The target is a pyridoxamine 5'-phosphate oxidase-like protein from Actinomycetospora.

Target sequence: MLSPTTWTEIAPDDCEDLLRSCAHGRFLYTDRALPAIQPTRFQLEGSRLLFLAPPRLKIAQGHVFSFHVEADDAVWTVTAHGPVALQRPGPPQPRGRAGCRDTESFAVDPNEPLVLEIKLIVGHRIQRQAGSA

Starting antibody Fv, numbered sequentially along each chain: VH: QVKLVESGGGVVQPGRSLRLSCEASGFIFKYAYLHWVRQAPGKGLEWVAVIIGPGSNTYYADSVKGRFTISRDNSKNTVFMQMDSLRAEDTAVYYCHRRGRLLDTSSSYWGQGTLVTVSS VL: DIQMTQSPSTLSASVGDRVTITCRASQFIGDDLAWYQQKPGKAPKLLIYKASSLKSGVPSRFSGSGSETHFTLTISSLQPDDVATYYCQETLTEFLTFGQGTKVEIK

Predicted structure:
């Protein structure tokens, strides 16, 4: 039985907190002219999302992509948008320093990670009316 | 319209305990990272503790580890700090603090602080 | 983990002077740095986030620069209302490390 639902916008600062509370999300990209979704672990480092590239991604560095995160109980969603690039050689990157919580979860990284620079963040809450008792 | 209101400060003797409270409104409390930051009279800002939403993950400065406990009650939108075995060097104004620094919507929010004085 | 070293500790200047405060991180923090102004008896007030982005409502005489480990707050023309203590803060980690503070005074 479907109950009425209300979608309300989440303030960007709240979206940041929600994003920081998660370690898994979905990278949204294009594969052979169709929308595609790659579930992946990610790390938030300042305003940057770090995650592994999908197997068939044809890289268009600097193009805008999306990264989506939702609650386990589906009561909220957050989507980040921004340009994506390969993590480049250069000054030492603070891998495993994002949040300073756990560096062992990155002990092995067989692919060069992608970096999404967050330029826009949008979130929504889903509020459901209780059904009849 | 974020609001943080600290309470529970006072004058206590060394070795005693106090419990600070921070009531919060204007944001999604359950998922917020909430901090205590203190400032001794005439001194700089010192980070003390963080509780990371939505769970029970907590981290402490070395100076208070083992003596202070941060906790939260999501039903009351309140963060607590239990301060045990208080010392004279714990005398400070204690601020409740929420960080947000993403894009041009980033904000930093502070309560007005609550004074804790530890003296004989 | 991250140590933030701020200098000078105290700075005296005349109204209209250009004032520069520096902050050095012990580790790479990219541009995850904030600057605060604090007047006596008040909570700190955010001036600059992401090293160089000016918070809305902050006078344009304030600016931030730097990246990686070396950062600067500049007041282009010091005003009497700018007498305060200024702090840098790393914003990369959950451990919110602050600099020691710089007290700015008018001569």
């Amino acid at each position: 039985m479907l109950s009425p639902t209300t979608w309300t916008e989440i303030a960007p600062d709240d979206c940041e907190d929600l994003l920081r509370s998660c370690a898994h999300g979905r990278f949204l990209y294009t594969d052979r002219a169709l929308p595609a979704i790659q579930p992946t672990r990610f790390q938030l480092e300042g305003s940057r999302l770090l995650f592994l590239a999908p197997p068939r991604l044809k890289i268009a560095q600097g193009h805008v992509f999306s990264f989506h995160v939702e609650a386990d109980d589906a009561v909220w969603t957050v989507t980040a948008h921004g340009p994506v690039a390969l993590q480049r050689p250069g000054p030492p990157q603070p891998r495993g320093r994002a949040g300073c919580r756990d560096t062992e979860s990155f002990a092995v990284d067989p692919n060069e990670p992608l970096v999404l620079e967050i330029k826009l963040i949008v979130g929504h809450r889903i509020q459901r009316q209780a059904g009849s008792a | 319209q974020v609001k943080l209101v600290e309470s529970g400060g006072g004058v206590v003797q060394p070795g005693r305990s106090l419990r600070l409270s921070c009531e919060a409104s204007g944001f999604i409390f359950k998922y917020a990272y909430l901090h205590w930051v203190r400032q001794a009279p005439g001194k700089g800002l010192e980070w003390v503790a963080v509780i990371i939403g939505p769970g029970s993950n907590t981290y402490y400065a070395d100076s208070v580890k083992g003596r202070f406990t941060i906790s939260r009650d999501n039903s009351k939108n309140t963060v607590f700090m239990q301060m045990d075995s208080l010392r004279a060097e714990d005398t400070a104004v204690y601020y409740c603090h929420r960080r947000g620094r993403l894009l041009d919507t980033s904000s930093s929010y502070w309560g007005q602080g609550t004074l804790v004085t530890v003296s004989s | 983990d991250i140590q933030m070293t701020q200098s000078p500790s105290t700075l005296s200047a005349s109204v209209g002077d250009r004032v520069t405060i520096t902050c050095r991180a012990s580790q790479f923090i990219g541009d995850d740095l904030a600057w605060y102004q604090q007047k006596p008896g008040k909570a700190p007030k955010l001036l600059i986030y992401k090293a160089s982005s000016l918070k809305s409502g902050v006078p344009s005489r304030f600016s931030g620069s730097g990246s990686e480990t070396h950062f600067t707050l500049t007041i282009s023309s010091l005003q009497p209302d700018d007498v305060a203590t200024y702090y840098c803060q790393e914003t990369l980690t959950e451990f919110l490390t602050f600099g020691q503070g710089t007290k700015v005074e008018i001569k």

All structures and binding effects here are computed predictions, not experimental measurements.

## Step 1: H:S107K

What H:S107K produces is much weaker predicted binding than the starting design. H:Ser107, in CDR-H3, only grazes the target's Asp13 (H: and L: mark the antibody's heavy and light chains; target residues have no prefix). Lysine might seem a natural partner for aspartate, but the variant cannot be placed reliably on the target. The position may not suit a long side chain. The edit is dropped.

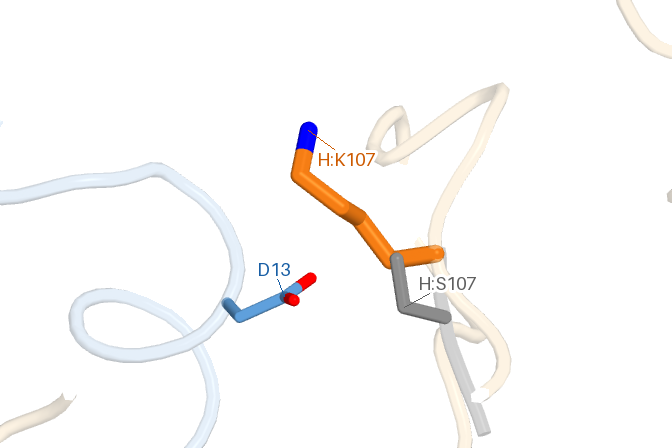
H:S107K beside Asp13, with the old side chain in gray, the new one in orange and the target in blue. The close-ups each come from a single predicted structure, whose polar contacts are dashed; the text follows the consensus of the predictions, so the two can differ.

## Step 2: H:S107N and L:K50Q

The predicted effect of H:S107N with L:K50Q on target engagement is a large reduction from the starting design. Besides replacing the serine near Asp13, this pair changes L:Lys50 in CDR-L2, which hydrogen bonds to Ser47 and lies close to the like-charged Arg48. Glutamine would remove that repulsion, yet no dependable bound structure emerges. The loss cannot be assigned to either edit, and neither is kept.

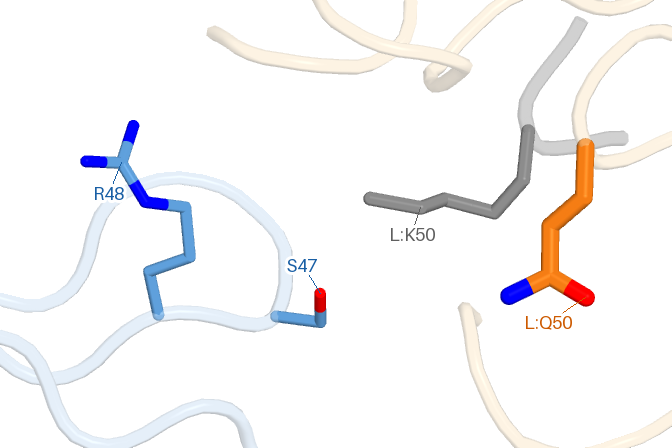
L:K50Q with the target's Ser47 and Arg48.

## Step 3: H:I28N

For H:I28N, the predicted call is reduced binding. H:Ile28, in CDR-H1, rests against Asp14 and hydrogen bonds to it through the backbone. The variant's placement is uncertain. Asparagine retains the backbone group, so the cost may come from trading a nonpolar packing surface for a polar amide. The starting design remains the best design so far.

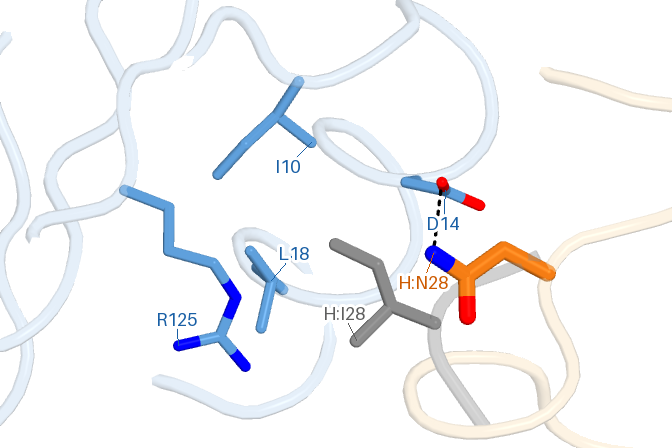
H:I28N among the target's Ile10, Asp14, Leu18 and Arg125.

## Step 4: H:I28L and L:L92P

If H:I28L and L:L92P were made together, binding would be expected to suffer. Leucine keeps the residue beside Asp14 hydrophobic but moves its branch point. L:Leu92, in CDR-L3, lightly brushes Glu45 and Gly46, and proline there would restrict the backbone and remove its amide hydrogen. Either change could matter, and the model offers no trustworthy complex to decide between them. Both are discarded.

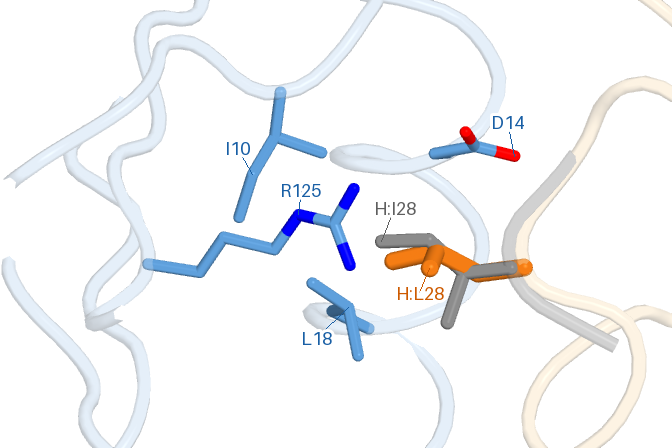
H:I28L with the target's Ile10, Asp14, Leu18 and Arg125.

## Step 5: L:E94W

L:E94W produces weaker predicted binding. L:Glu94, in CDR-L3, has no consistent contact with the target in the starting design, and the tryptophan variant has no well-defined binding position. The contacts do not explain the loss, and the glutamate stays.

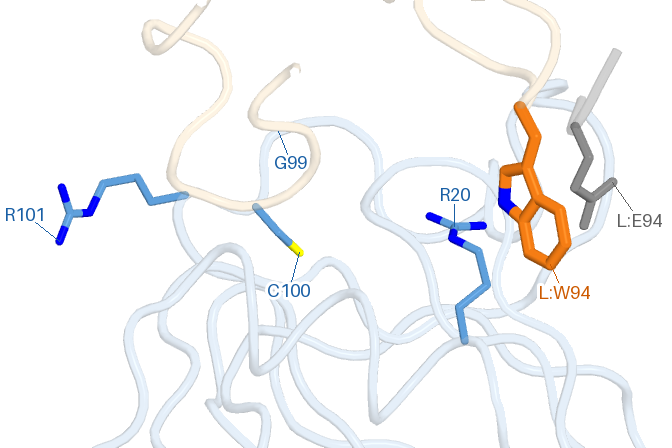
L:E94W with the target's Arg20, Gly99, Cys100 and Arg101.

## Step 6: H:P54N and L:K50T

With H:P54N and L:K50T, modelled target engagement falls far below that of the starting design. H:Pro54, in CDR-H2, makes glancing contact with Ser21, and asparagine could loosen that loop. Threonine at L:50 is uncharged and may be too short to reach Ser47. These remain guesses, since the complex is not reliably modelled. Both steps that replace L:Lys50 fare badly, but each includes another edit. This pair is dropped too.

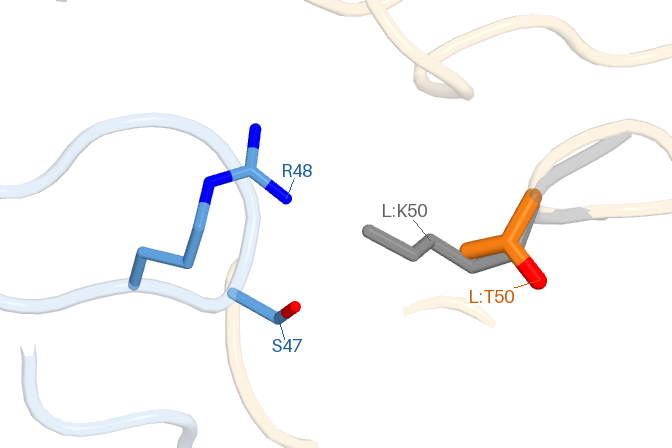
L:K50T near Ser47 and Arg48, with the variant laid onto the earlier design's pose.

## Step 7: H:S106Y

The predicted call on H:S106Y is that it reduces binding. Like its neighbour H:Ser107, H:Ser106 sits at the fringe of Asp13. Tyrosine offers more surface, but the model cannot settle on how the variant binds. A large ring may disturb this part of CDR-H3. The serine is retained.

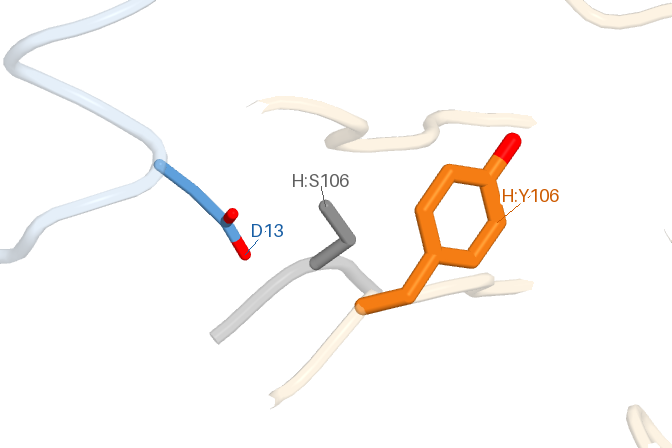
H:S106Y next to the target's Asp13.

## Step 8: H:Y31W

If H:Y31W were made, binding would probably be compromised, according to the prediction. H:Tyr31, in CDR-H1, lies against Asp17, Leu18 and Ser21 on a target helix. Tryptophan is also aromatic, but it is larger and lacks the hydroxyl, and it yields no convincing complex. This suggests that the site needs a closer match than just any aromatic ring. The starting design stands.

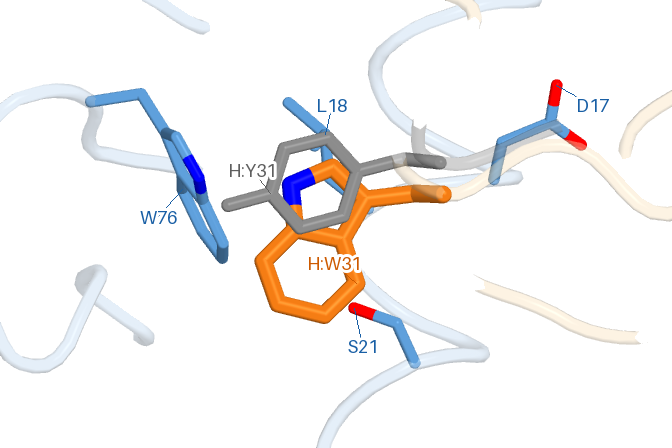
H:Y31W near Asp17, Leu18, Ser21 and Trp76, with the variant laid onto the earlier design's pose.

## Step 9: H:S107A and L:Q27A

What H:S107A and L:Q27A produce together is weaker computed binding, and neither is kept. Alanine removes the hydroxyl near Asp13, while L:Gln27, in CDR-L1, has no lasting target contact to lose. The bound arrangement is again unresolved. Designs with lysine, asparagine or alanine at H:107 all fall short, hinting that serine's small size and hydroxyl both matter, though only lysine is tested alone.

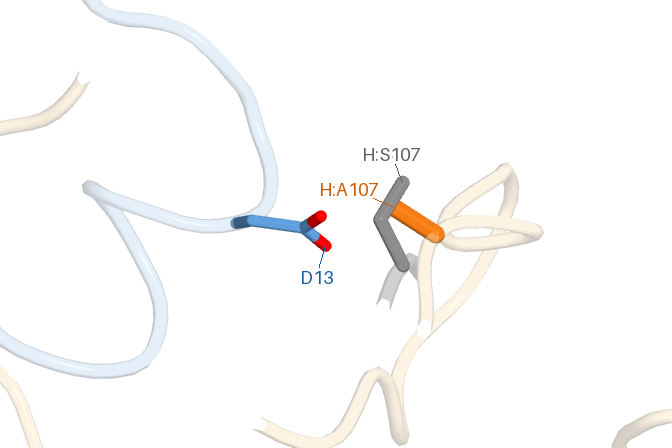
H:S107A beside the target's Asp13.

## Step 10: L:G30Y

The predicted effect of L:G30Y on target engagement is an improvement over the starting design. L:Gly30, in CDR-L1, makes no regular contact with the target, whereas the new tyrosine lies against Arg48. Aromatic rings pair well with arginine's flat, positively charged end, and this added contact probably accounts for the gain. It also builds on a site already in use, since L:Asp32 forms a salt bridge with Arg48. This variant becomes the best design so far.

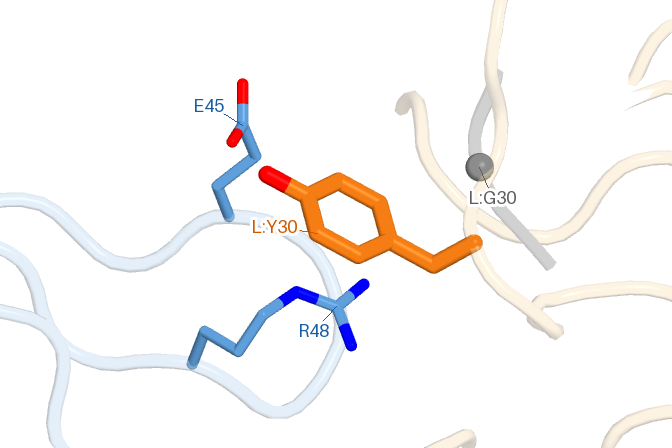
L:G30Y with the target's Glu45 and Arg48.

## Step 11: H:I52K and H:D104S

For H:I52K with H:D104S, the predicted call is enhanced binding over the step 10 design. Position H:52, in CDR-H2, has no persistent target contact as either isoleucine or lysine. H:Asp104, in CDR-H3, has none either, but the serine comes just within reach of Pro12, Lys119, Leu120 and Ile121. A small neutral residue may sit more easily than a carboxylate beside this largely nonpolar patch.

Elsewhere, H:Tyr109 gains a hydrogen bond to Asp13, and L:Asp31 comes near the like-charged Glu117. H:Tyr31 loses its hydrogen bond and packing with Trp76, and L:Glu94 loses a salt bridge to Arg20 that is present in the step 10 design. With such scattered changes, neither edit can be credited alone. Both are carried forward.

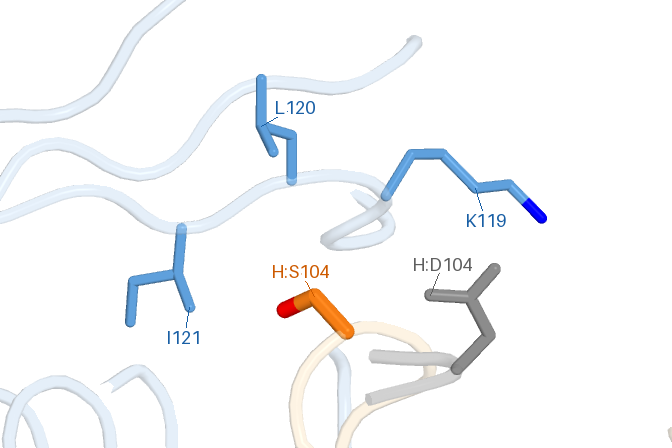
H:D104S near Lys119, Leu120 and Ile121, with the old binder laid onto the new pose.

## Step 12: H:I28M and H:T105S

If H:I28M and H:T105S were added, predicted binding would be about the same. Methionine keeps the backbone hydrogen bond and packing with Asp14 and also reaches Leu18. In CDR-H3, H:Thr105 sits against Pro12 and Asp13 and hydrogen bonds to Glu16, but serine holds none of these contacts consistently. H:Tyr31 regains its hydrogen bond to Trp76, while H:Arg101 loses a salt bridge to Glu16. Gains and losses may cancel, and the step 11 design remains the best design so far.

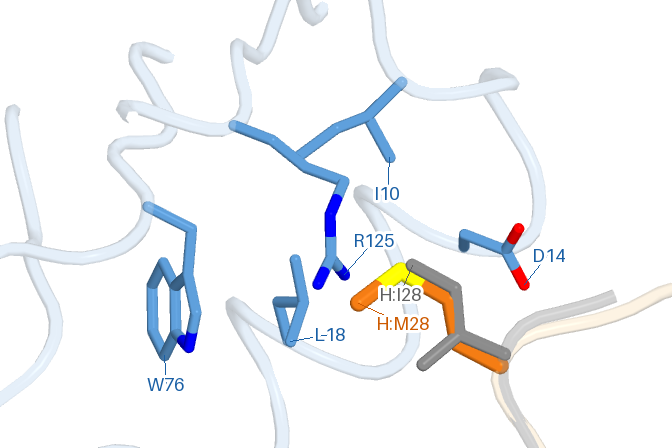
H:I28M among the target's Ile10, Asp14, Leu18, Trp76 and Arg125.

## Step 13: H:R98K and H:L103P

What H:R98K and H:L103P, both in CDR-H3, produce is tighter predicted binding than the step 11 design. H:Arg98 forms salt bridges with Asp14 and Asp17, rests against Asp13 and hydrogen bonds to its backbone. Lysine keeps only the bridge to Asp17. H:Leu103 lies against Lys119, whereas proline just skims Ser47 and Ile118. The salt bridge from H:Arg101 to Glu16 also disappears.

These thinner contacts do not explain the gain. Proline may hold the loop in a shape suited to binding, but neither edit is tested alone. Both join the best design so far.

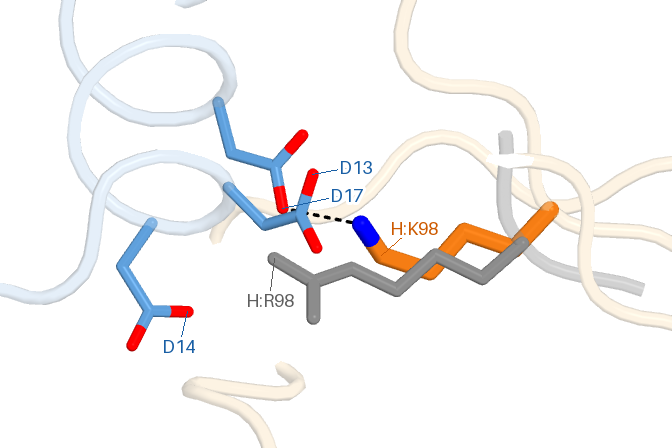
H:R98K with the target's Asp13, Asp14 and Asp17.

## Step 14: H:I28M and H:T105S

On the step 13 design, H:I28M with H:T105S leaves modelled target engagement roughly unchanged. Methionine again keeps the Asp14 contacts and extends to Leu18. This time serine preserves threonine's packing on Pro12 and Asp13 and its hydrogen bond to Glu16, so its fit seems to depend on the surrounding loop. The added Leu18 contact brings no clear benefit, and the pair is not adopted.

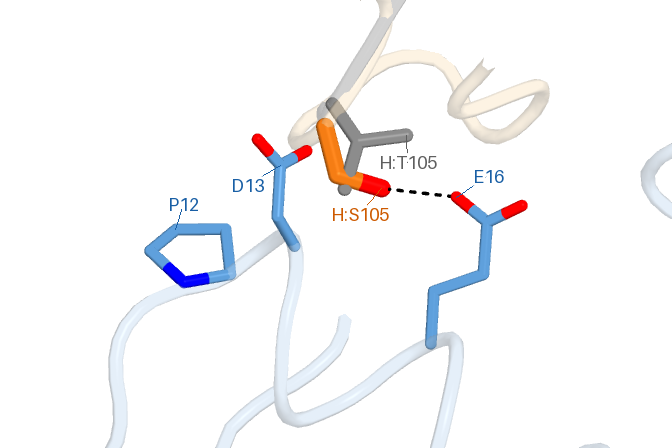
H:T105S with the target's Pro12, Asp13 and Glu16.

## The resulting design

The best design overall comes from step 13 and carries L:G30Y, H:I52K, H:D104S, H:R98K and H:L103P. It is predicted to bind far better than the starting design, and its interface is modelled with confidence.

Final sequence: VH: QVKLVESGGGVVQPGRSLRLSCEASGFIFKYAYLHWVRQAPGKGLEWVAVIKGPGSNTYYADSVKGRFTISRDNSKNTVFMQMDSLRAEDTAVYYCHKRGRLPSTSSSYWGQGTLVTVSS VL: DIQMTQSPSTLSASVGDRVTITCRASQFIYDDLAWYQQKPGKAPKLLIYKASSLKSGVPSRFSGSGSETHFTLTISSLQPDDVATYYCQETLTEFLTFGQGTKVEIK

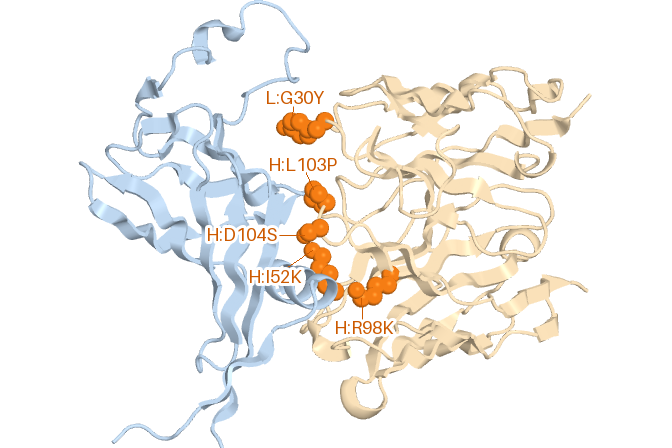
The whole final complex, with the target in pale blue, the binder in pale orange and the side chains that differ from the start as orange spheres.

## What this target wants from a binder

The predictions favor a heavy chain that meets the acidic helical stretch from Pro12 to Ser21 with hydrogen bond donors and a well-placed positive charge. H:Lys98 pairs with Asp17, H:Ser107 and H:Tyr109 bond to Asp13, and Glu16 bonds to H:Thr105 and the backbones of H:Arg101 and H:Leu102. Nonpolar or aromatic side chains supply the packing: H:Ile28 on Asp14, H:Tyr31 on Asp17 and Leu18, H:Tyr33 on Arg20, H:Pro54 on Ser21, and H:Leu102 on Ser47, Ile118 and Ile121. Proline at H:103 and serine at H:104 belong to favored pairs, though their individual contributions are unknown.

On the light chain, the predictions favor surrounding Arg48 with an aromatic ring at L:30 and carboxylates at L:31 and L:32. L:Lys50 appears worth keeping despite its closeness to Arg48, as it bonds to Ser47 and pairs with Glu117 in the final model. L:Leu92 rests on Glu45 and makes a backbone hydrogen bond with Gly46.

The predictions argue against tyrosine at H:106, lysine at H:107, asparagine at H:28, and tryptophan at H:31 or L:94. Neither extra bulk nor an opposite charge is enough by itself to improve predicted binding.